The target was a DUF1905 domain-containing protein.

Target sequence: MELAFTGQVIEWRGPSPYYFVPVPEEESADIREVASLATYGWGVIPVDARIGAIEFTTSLFPKDGHYLLPLKAAVRKPQGLSAGDEVAIELTVRL

Starting nanobody, numbered sequentially along the chain: EVQLVESGGGLVQAGGSLRLSCVASGISISDDMLAWYRQPPGNERDWVATIIDDATFYADSVKGRFTVSRDNAKNTLYLQMNSLEPEDTATYYCWDQDNKIWGQGTLVTVSS

Predicted complex (target, then binder):
């Protein structure tokens, strides 16, 4: 399943602060439907992602009925991404 | 050859502790997104914990009892499991998201 969306970079400042992009509601619902049919039924969803010229693999983390895309430093820093920035994201959810 | 090898599983009584290790060879895991999964008998594989950079994330069922960590000098991922319960019985697997490699698994059995 392939998805494309724009999201805003957020910084979650809990006990382990980290940067995420929330997946919008409509795309999150599509992912939930597919996840219920896949062998990966249990919280995190493995994806391939692309932001600009950078391709990377990661997992989506479920949060309050939505999914969060984590931005590891190796992806975020070369593109100069900070909290509040909007980014175009392409995801491939492998089934 | 590239592989991840888990160890530290075994039989333990409820309330006990185990520490699992996952040693990588043929690759460096120091910059990777690493995770632990577990597969209970007769069930599908469940996410347990993830470490990205310095941040750690846990499934609700293990939060407060399990701690994921890594030692980059030893190229090793760890899972400290405390206050074990029979429901924690499973084969535990390490996963390297960046290289898309599973370990072979280590069995943990928690008796009541």
């Amino acid at each position: 399943m392939e998805l494309a969306f724009t999201g805003q970079v957020i910084e979650w400042r809990g006990p382990s602060p980290y940067y995420f992009v929330p997946v919008p509601e409509e795309e999150s619902a599509d992912i939930r439907e597919v996840a219920s049919l896949a062998t990966y039924g249990w919280g995190v969803i493995p994806v391939d992602a692309r932001i600009g010229a950078i391709e990377f693999t990661t997992s989506l983390f479920p949060k309050d009925g939505h999914y969060l895309l984590p931005l590891k430093a190796a992806v975020r820093k070369p593109q100069g991404l900070s909290a509040g920035d909007e980014v175009a994201i392409e995801l491939t959810v492998r089934l | 050859e590239v592989q991840l090898v888990e160890s530290g599983g075994g039989l333990v009584q409820a309330g006990g502790s185990l520490r699992l290790s996952c040693v990588a060879s043929g690759i460096s895991i120091s910059d990777d997104m690493l995770a632990w999964y577990r597969q209970p008998p007769g069930n599908e594989r469940d996410w347990v914990a993830t470490i990205i950079d310095d941040a750690t994330f846990y499934a609700d069922s293990v939060k407060g009892r399990f701690t994921v960590s890594r030692d980059n000098a030893k190229n090793t991922l760890y899972l400290q499991m405390n206050s074990l319960e029979p429901e924690d019985t499973a084969t535990y697997y390490c996963w390297d998201q960046d290289n898309k490699i599973w370990g072979q698994g280590t069995l943990v059995t928690v008796s009541s």

All complexes described here were modelled, so structures and binding outcomes alike are predictions rather than measurements.

The first mutant changed Phe57 to Tyr in the binder's CDR2, and its predicted interaction with the target was less favourable. Neither it nor the starting design settled into a reliable pose, so contacts could not explain the difference. The starting design remained the baseline.

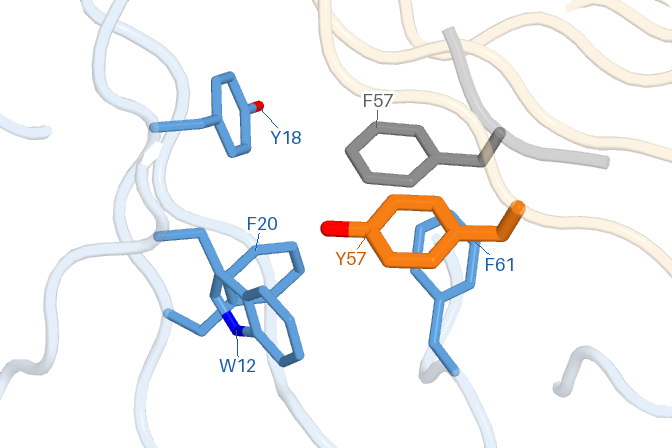
Phe57 to Tyr near target Trp12, Tyr18, Phe20 and Phe61, with the old side chain gray, the new one orange and target residues blue. Throughout, dashed lines are the polar contacts of just the one model drawn; some don't hold up in repeat predictions, and the text doesn't count them.

Combining Asp31 to Gly in CDR1 with Ile52 to Val and Phe57 to Trp in CDR2 gave a complex predicted to be less stable. Its placement was again uncertain, and no single change could be blamed.

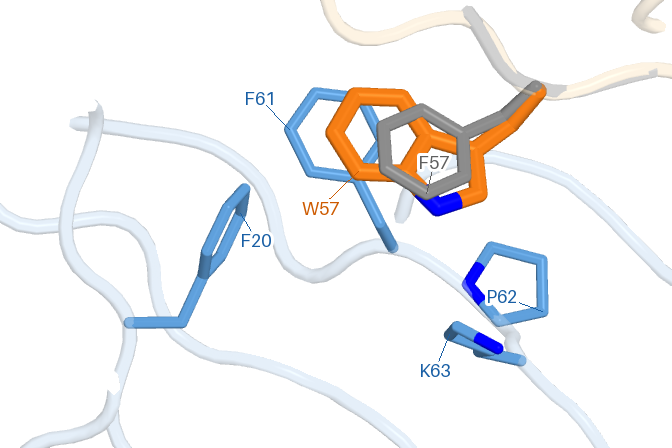
Phe57 to Trp near target Phe20, Phe61, Pro62 and Lys63, with the old binder laid onto the new pose.

The mutant carrying Met33 to Glu in CDR1 was predicted to associate far more readily. A well-defined pose appeared, with the glutamate packed against target Thr58 and hydrogen bonded to Thr58 and Ser59, including the Ser59 backbone. A carboxylate suits the hydroxyl and amide donors of such a strand, and probably fixed the binder's position. This became the baseline.

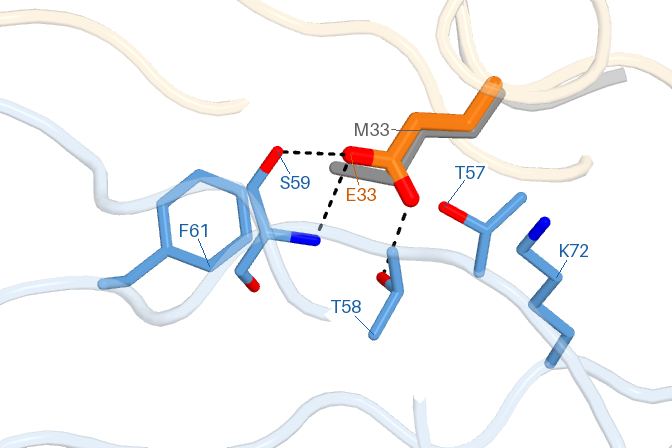
Met33 to Glu beside target Thr57, Thr58, Ser59 and Phe61.

When Gln97 was changed to Phe in CDR3, predicted binding stayed about level. The glutamine had hydrogen bonded along target Thr57, Thr58 and Ser59, whereas the ring lay against Pro46 and Ser59. Binder Glu33 lost its bond to the Ser59 backbone, while the binder's Asp31 backbone gained one to target Lys72. Gains and losses apparently cancelled, and Gln97 stayed.

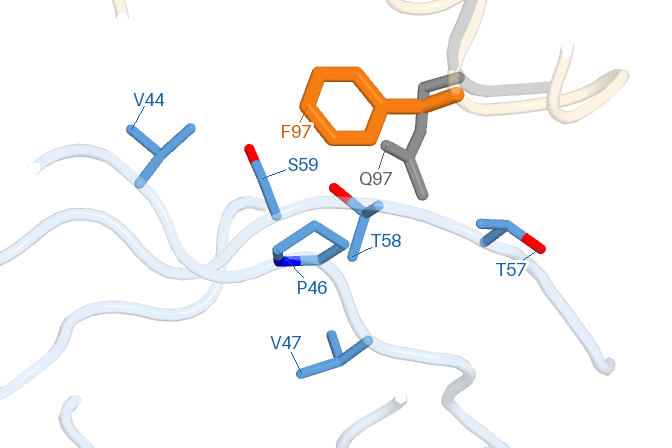
Gln97 to Phe near target Pro46, Thr57, Thr58 and Ser59.

With Phe57 to Ile, the binder's modelled hold was essentially unchanged. Phenylalanine had rested on target Tyr18, Phe20 and Phe61, and isoleucine kept the latter pair. A nonpolar side chain without a ring seemed adequate for this aromatic patch, but the baseline kept Phe57.

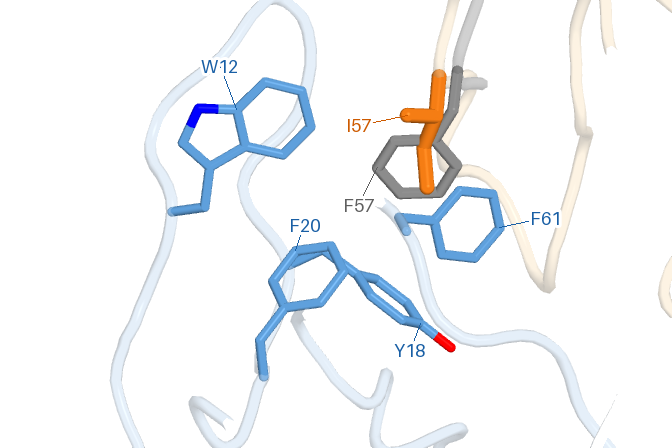
Phe57 to Ile against target Tyr18, Phe20 and Phe61.

Under Ala55 to Glu in CDR2, the predicted interaction was strongly disfavoured. Alanine had simply packed on target Tyr18. Glutamate kept that contact and added a hydrogen bond to target Ser16, but binder Phe57 came off Tyr18. Since the isoleucine mutant had tolerated that same loss, the likelier cost was fitting a larger, charged group against the ring.

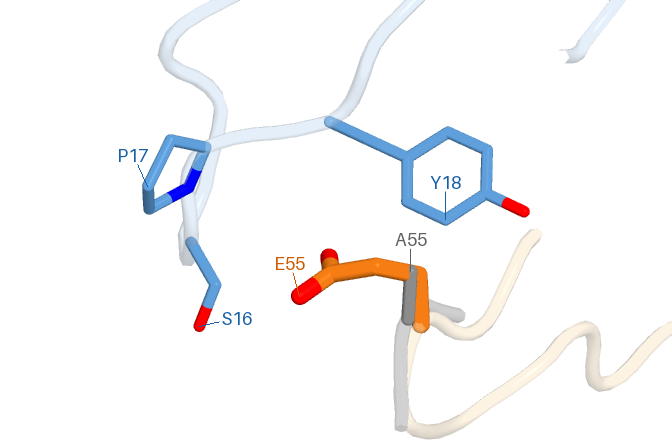
Ala55 to Glu beside target Ser16, Pro17 and Tyr18.

Changing the binder's Glu33 to Ala made the modelled complex far less stable. A methyl group cannot supply the hydrogen bonds to target Thr58 and Ser59, and the pose became uncertain again, as expected if the glutamate was an anchor.

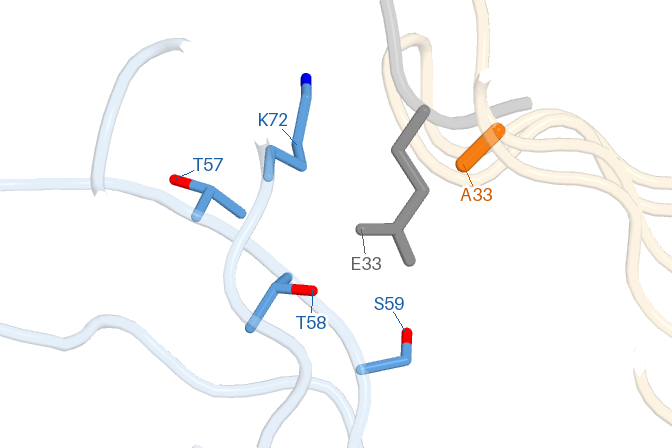
Glu33 to Ala near target Thr58 and Ser59.

The mutant with Asp98 to His in CDR3 was predicted to associate less readily. Aspartate had formed a salt bridge with target Lys72, while histidine only grazed target Thr57. Binder Phe57 picked up target Trp12, but that apparently did not repay the lost charge pair.

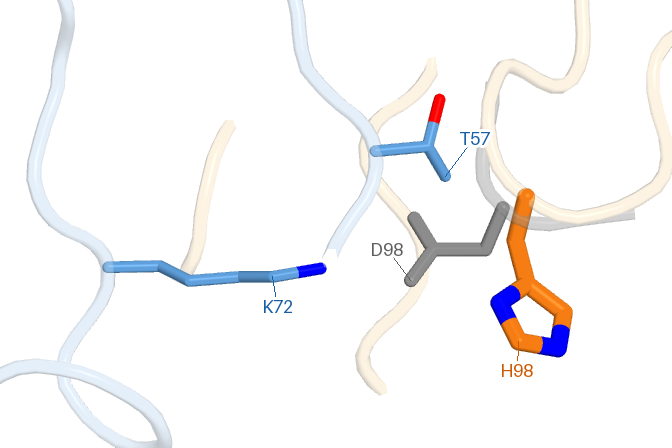
Asp98 to His near target Thr57 and Lys72.

When Glu33 to Gly, Ile52 to Asp and Asp53 to Ile were applied together, predicted binding fell sharply, and no dependable pose remained. In the baseline's CDR2, Ile52 had packed on target Tyr18, Phe61 and Pro70, and Asp53 had hydrogen bonded to Tyr18 and the Ala73 backbone. Swapping their chemistry looked unsuitable, but losing Glu33 could have been enough by itself.

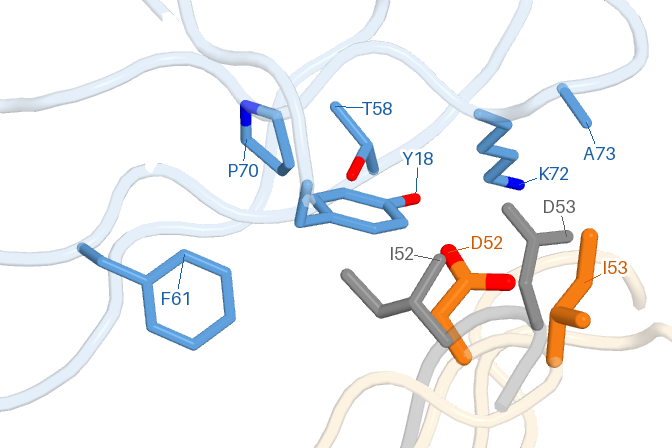
Ile52 to Asp and Asp53 to Ile near target Tyr18, Phe61, Pro70 and Ala73, with the mutant laid onto the earlier design's pose.

With Thr56 to Val in CDR2, plus Trp95 to Asn and Lys100 to Arg in CDR3, the predicted hold tightened. Neither Thr56 nor Trp95 had made a lasting contact, whereas valine brushed target Ser16 and asparagine packed on target Tyr40. Arginine kept the lysine's salt bridge to target Asp48 and now lay against target Arg94, despite their shared charge.

In the framework, binder Tyr37 and Trp47 gained packing on target Gly41 and Trp42, respectively. Meanwhile binder Phe57 left target Phe61, and binder Gln97 lost its bond to target Thr57. Closer seating on the Tyr40 loop may explain the gain, though no change could be credited alone. All three entered the baseline.

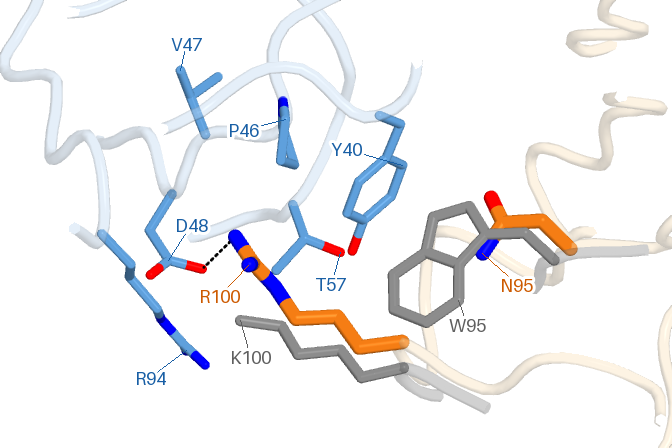
Lys100 to Arg and Trp95 to Asn near target Tyr40, Asp48 and Arg94.

Under Glu33 to Tyr, the modelled interaction was heavily disfavoured. The binder no longer found a consistent position. Tyrosine can hydrogen bond, but its bulky ring and neutral hydroxyl presumably could not reproduce the carboxylate's fit to target Thr58 and Ser59.

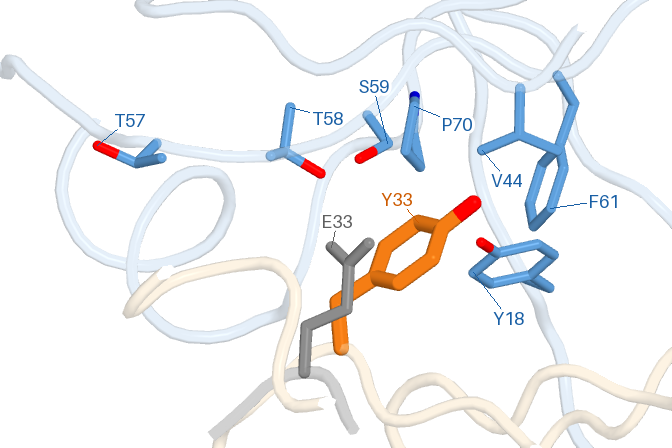
Glu33 to Tyr near target Thr58, Ser59 and Phe61.

Changing Asn99 to His in CDR3 left the predicted complex about as stable as before. Neither residue engaged the target persistently, although both neighbours in the loop made salt bridges. Asn99 was retained.

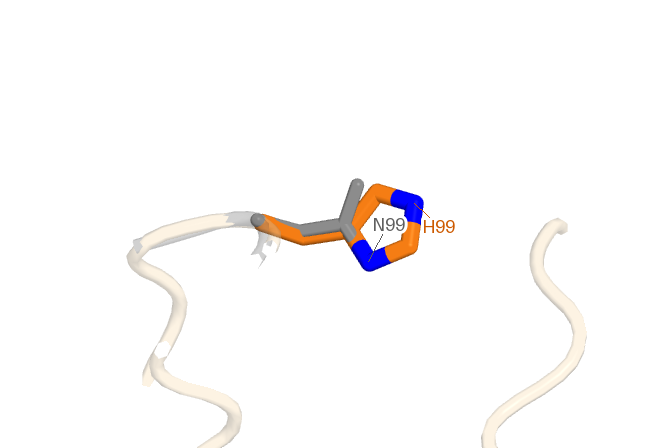
Asn99 to His, with no target residue close enough to be drawn.

The mutant combining Ala55 to Asp, Asn95 to Trp and Gln97 to Ser was predicted to associate far less readily. Aspartate packed on target Ser16 as well as Tyr18. Tryptophan traded target Tyr40 for Val44 and a hydrogen bond to Ser59, and serine bonded to Ser59 in place of the Thr58 backbone. Binder Ile52 and Phe57 regained target Phe61, but binder Tyr37 and Trp47 lost their contacts with target Tyr40, Gly41 and Trp42. Either that retreat or another acid at position 55 could have been responsible.

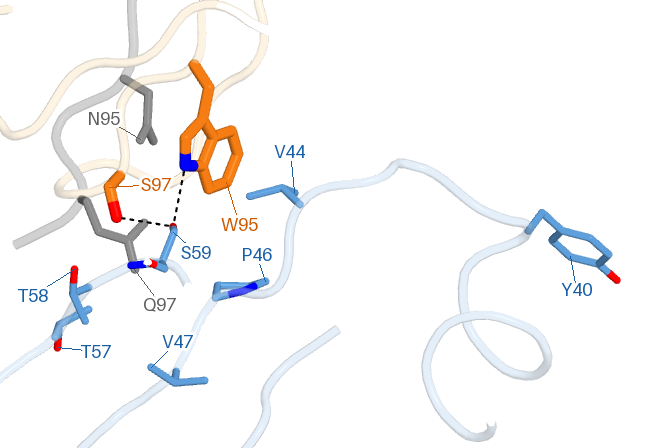
Gln97 to Ser and Asn95 to Trp near target Tyr40, Val44, Thr58 and Ser59.

When Phe57 to Tyr was tried on this baseline, predicted binding dropped steeply. The ring kept target Phe20 but exchanged Tyr18 for Phe61, much as isoleucine had sat without penalty. Here, however, binder Tyr37 and Trp102 also came away from target Tyr40. The added hydroxyl, which found no hydrogen bond on the target, may have shifted the whole binder.

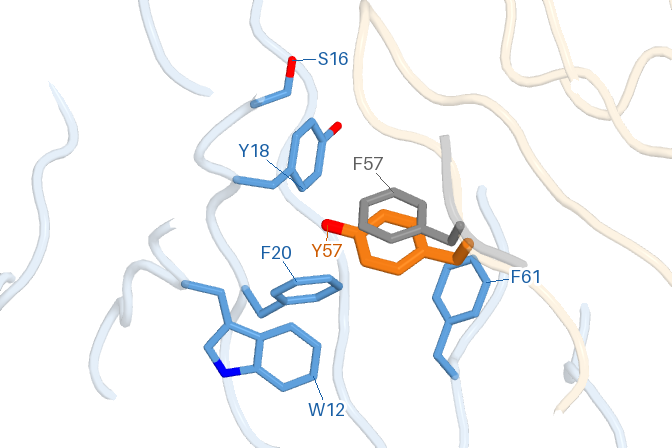
Phe57 to Tyr among target Tyr18, Phe20 and Phe61.

With Gln97 to Val, the modelled hold grew tighter. Glutamine had packed on target Pro46 and Thr58 and bonded to the Thr58 backbone, while valine kept only the Thr58 packing, so the contacts did not explain the gain. Given that phenylalanine had also been tolerated, the amide was probably dispensable, and a compact, less flexible side chain may have cost less to bury. Val97 joined the baseline.

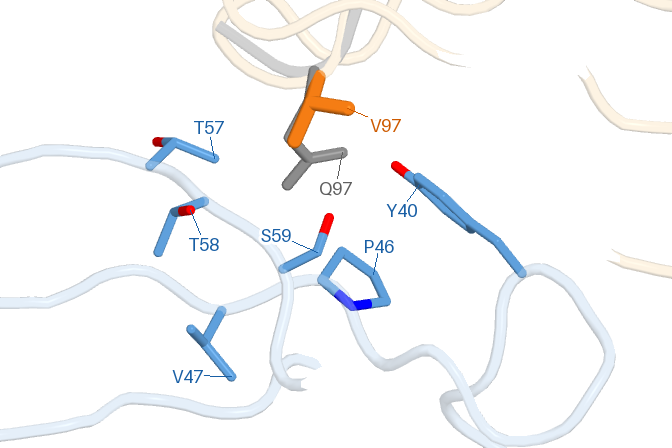
Gln97 to Val near target Pro46, Thr57 and Thr58.

Under the reversion of Glu33 to Met, the predicted interaction was much less favourable. This time a pose survived, with methionine lying on target Thr58, Ser59 and Phe61, but the glutamate's hydrogen bonds were gone. The binder's Asp31 backbone bonded to target Lys72, while binder Tyr37 and Asn95 lost target Gly41 and Tyr40, respectively. Filling the space was apparently no substitute for polar pairing.

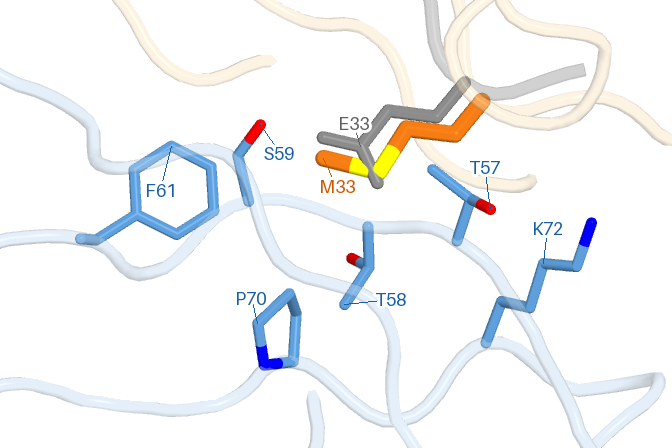
Glu33 to Met against target Thr58, Ser59 and Phe61.

Changing Arg100 to His made the computed complex far less stable. Arginine had formed the salt bridge to target Asp48 and packed on target Thr57 and Arg94, and the shorter, mostly neutral histidine scarcely reached any of them. Reach and positive charge seemed to matter more than relieving repulsion from Arg94.

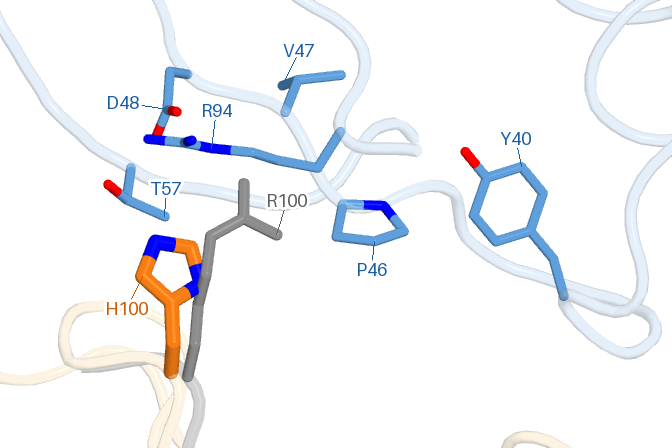
Arg100 to His near target Asp48, Thr57 and Arg94.

The mutant with Asp53 to Lys was predicted to associate much less readily. Aspartate had hydrogen bonded to target Tyr18 and the Ala73 backbone while packing against Lys72, and lysine retained only packing on Tyr18. Binder Ile52 and Ala55 lost contacts too, and a new salt bridge from binder Glu33 to target Lys72 did not rescue the mutant. Reversing the charge beside Lys72 probably compounded the loss of hydrogen bonds.

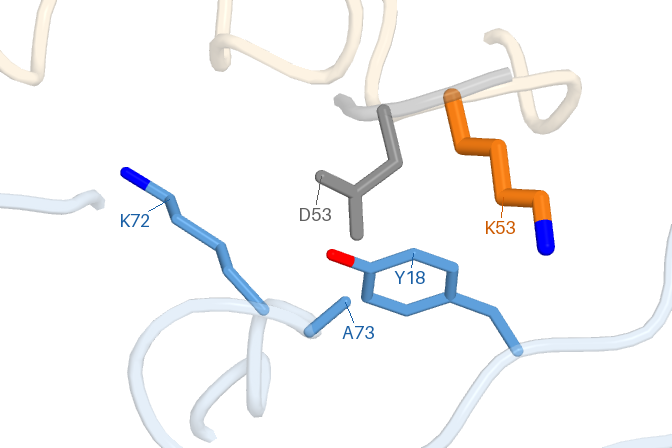
Asp53 to Lys beside target Tyr18, Lys72 and Ala73.

The best design overall carried Met33 to Glu, Thr56 to Val, Trp95 to Asn, Gln97 to Val and Lys100 to Arg. It was predicted to bind far better than the starting nanobody, through a confidently modelled interface.

Final sequence: EVQLVESGGGLVQAGGSLRLSCVASGISISDDELAWYRQPPGNERDWVATIIDDAVFYADSVKGRFTVSRDNAKNTLYLQMNSLEPEDTATYYCNDVDNRIWGQGTLVTVSS

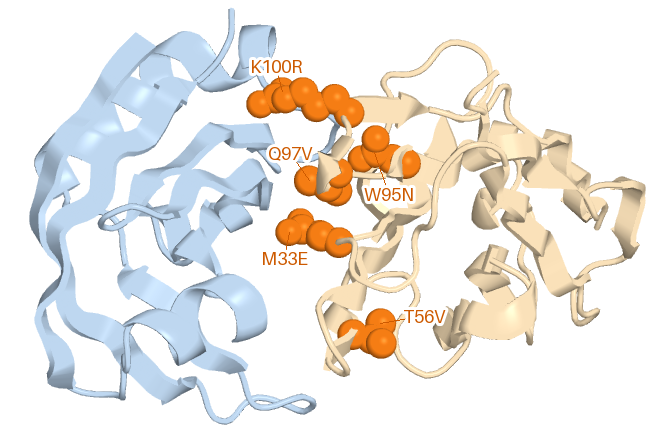
The final complex, with the target pale blue, the binder pale orange and side chains that differ from the start shown as orange spheres.

For this target, the predictions favoured above all a glutamate at binder position 33, hydrogen bonded to target Thr58 and Ser59. Alanine, methionine and tyrosine were all much poorer there. They also favoured matched charges, with binder Asp53 and Asp98 near target Lys72 and a long basic side chain at position 100 reaching target Asp48. Lysine at 53 and histidine at 98 or 100 were changes to avoid.

Around target Tyr18 and Phe20, the models preferred alanine to an acid at binder position 55, and phenylalanine or isoleucine to tyrosine at 57, with Ile52 packing alongside. Compact valine suited position 97, while position 99 was indifferent to histidine. The best design also kept binder Tyr37, Arg45, Trp47, Asn95 and Trp102 against the target loop from Tyr40 to Val44. Several poorer mutants loosened that patch, so the predictions favoured preserving it over collecting extra contacts elsewhere.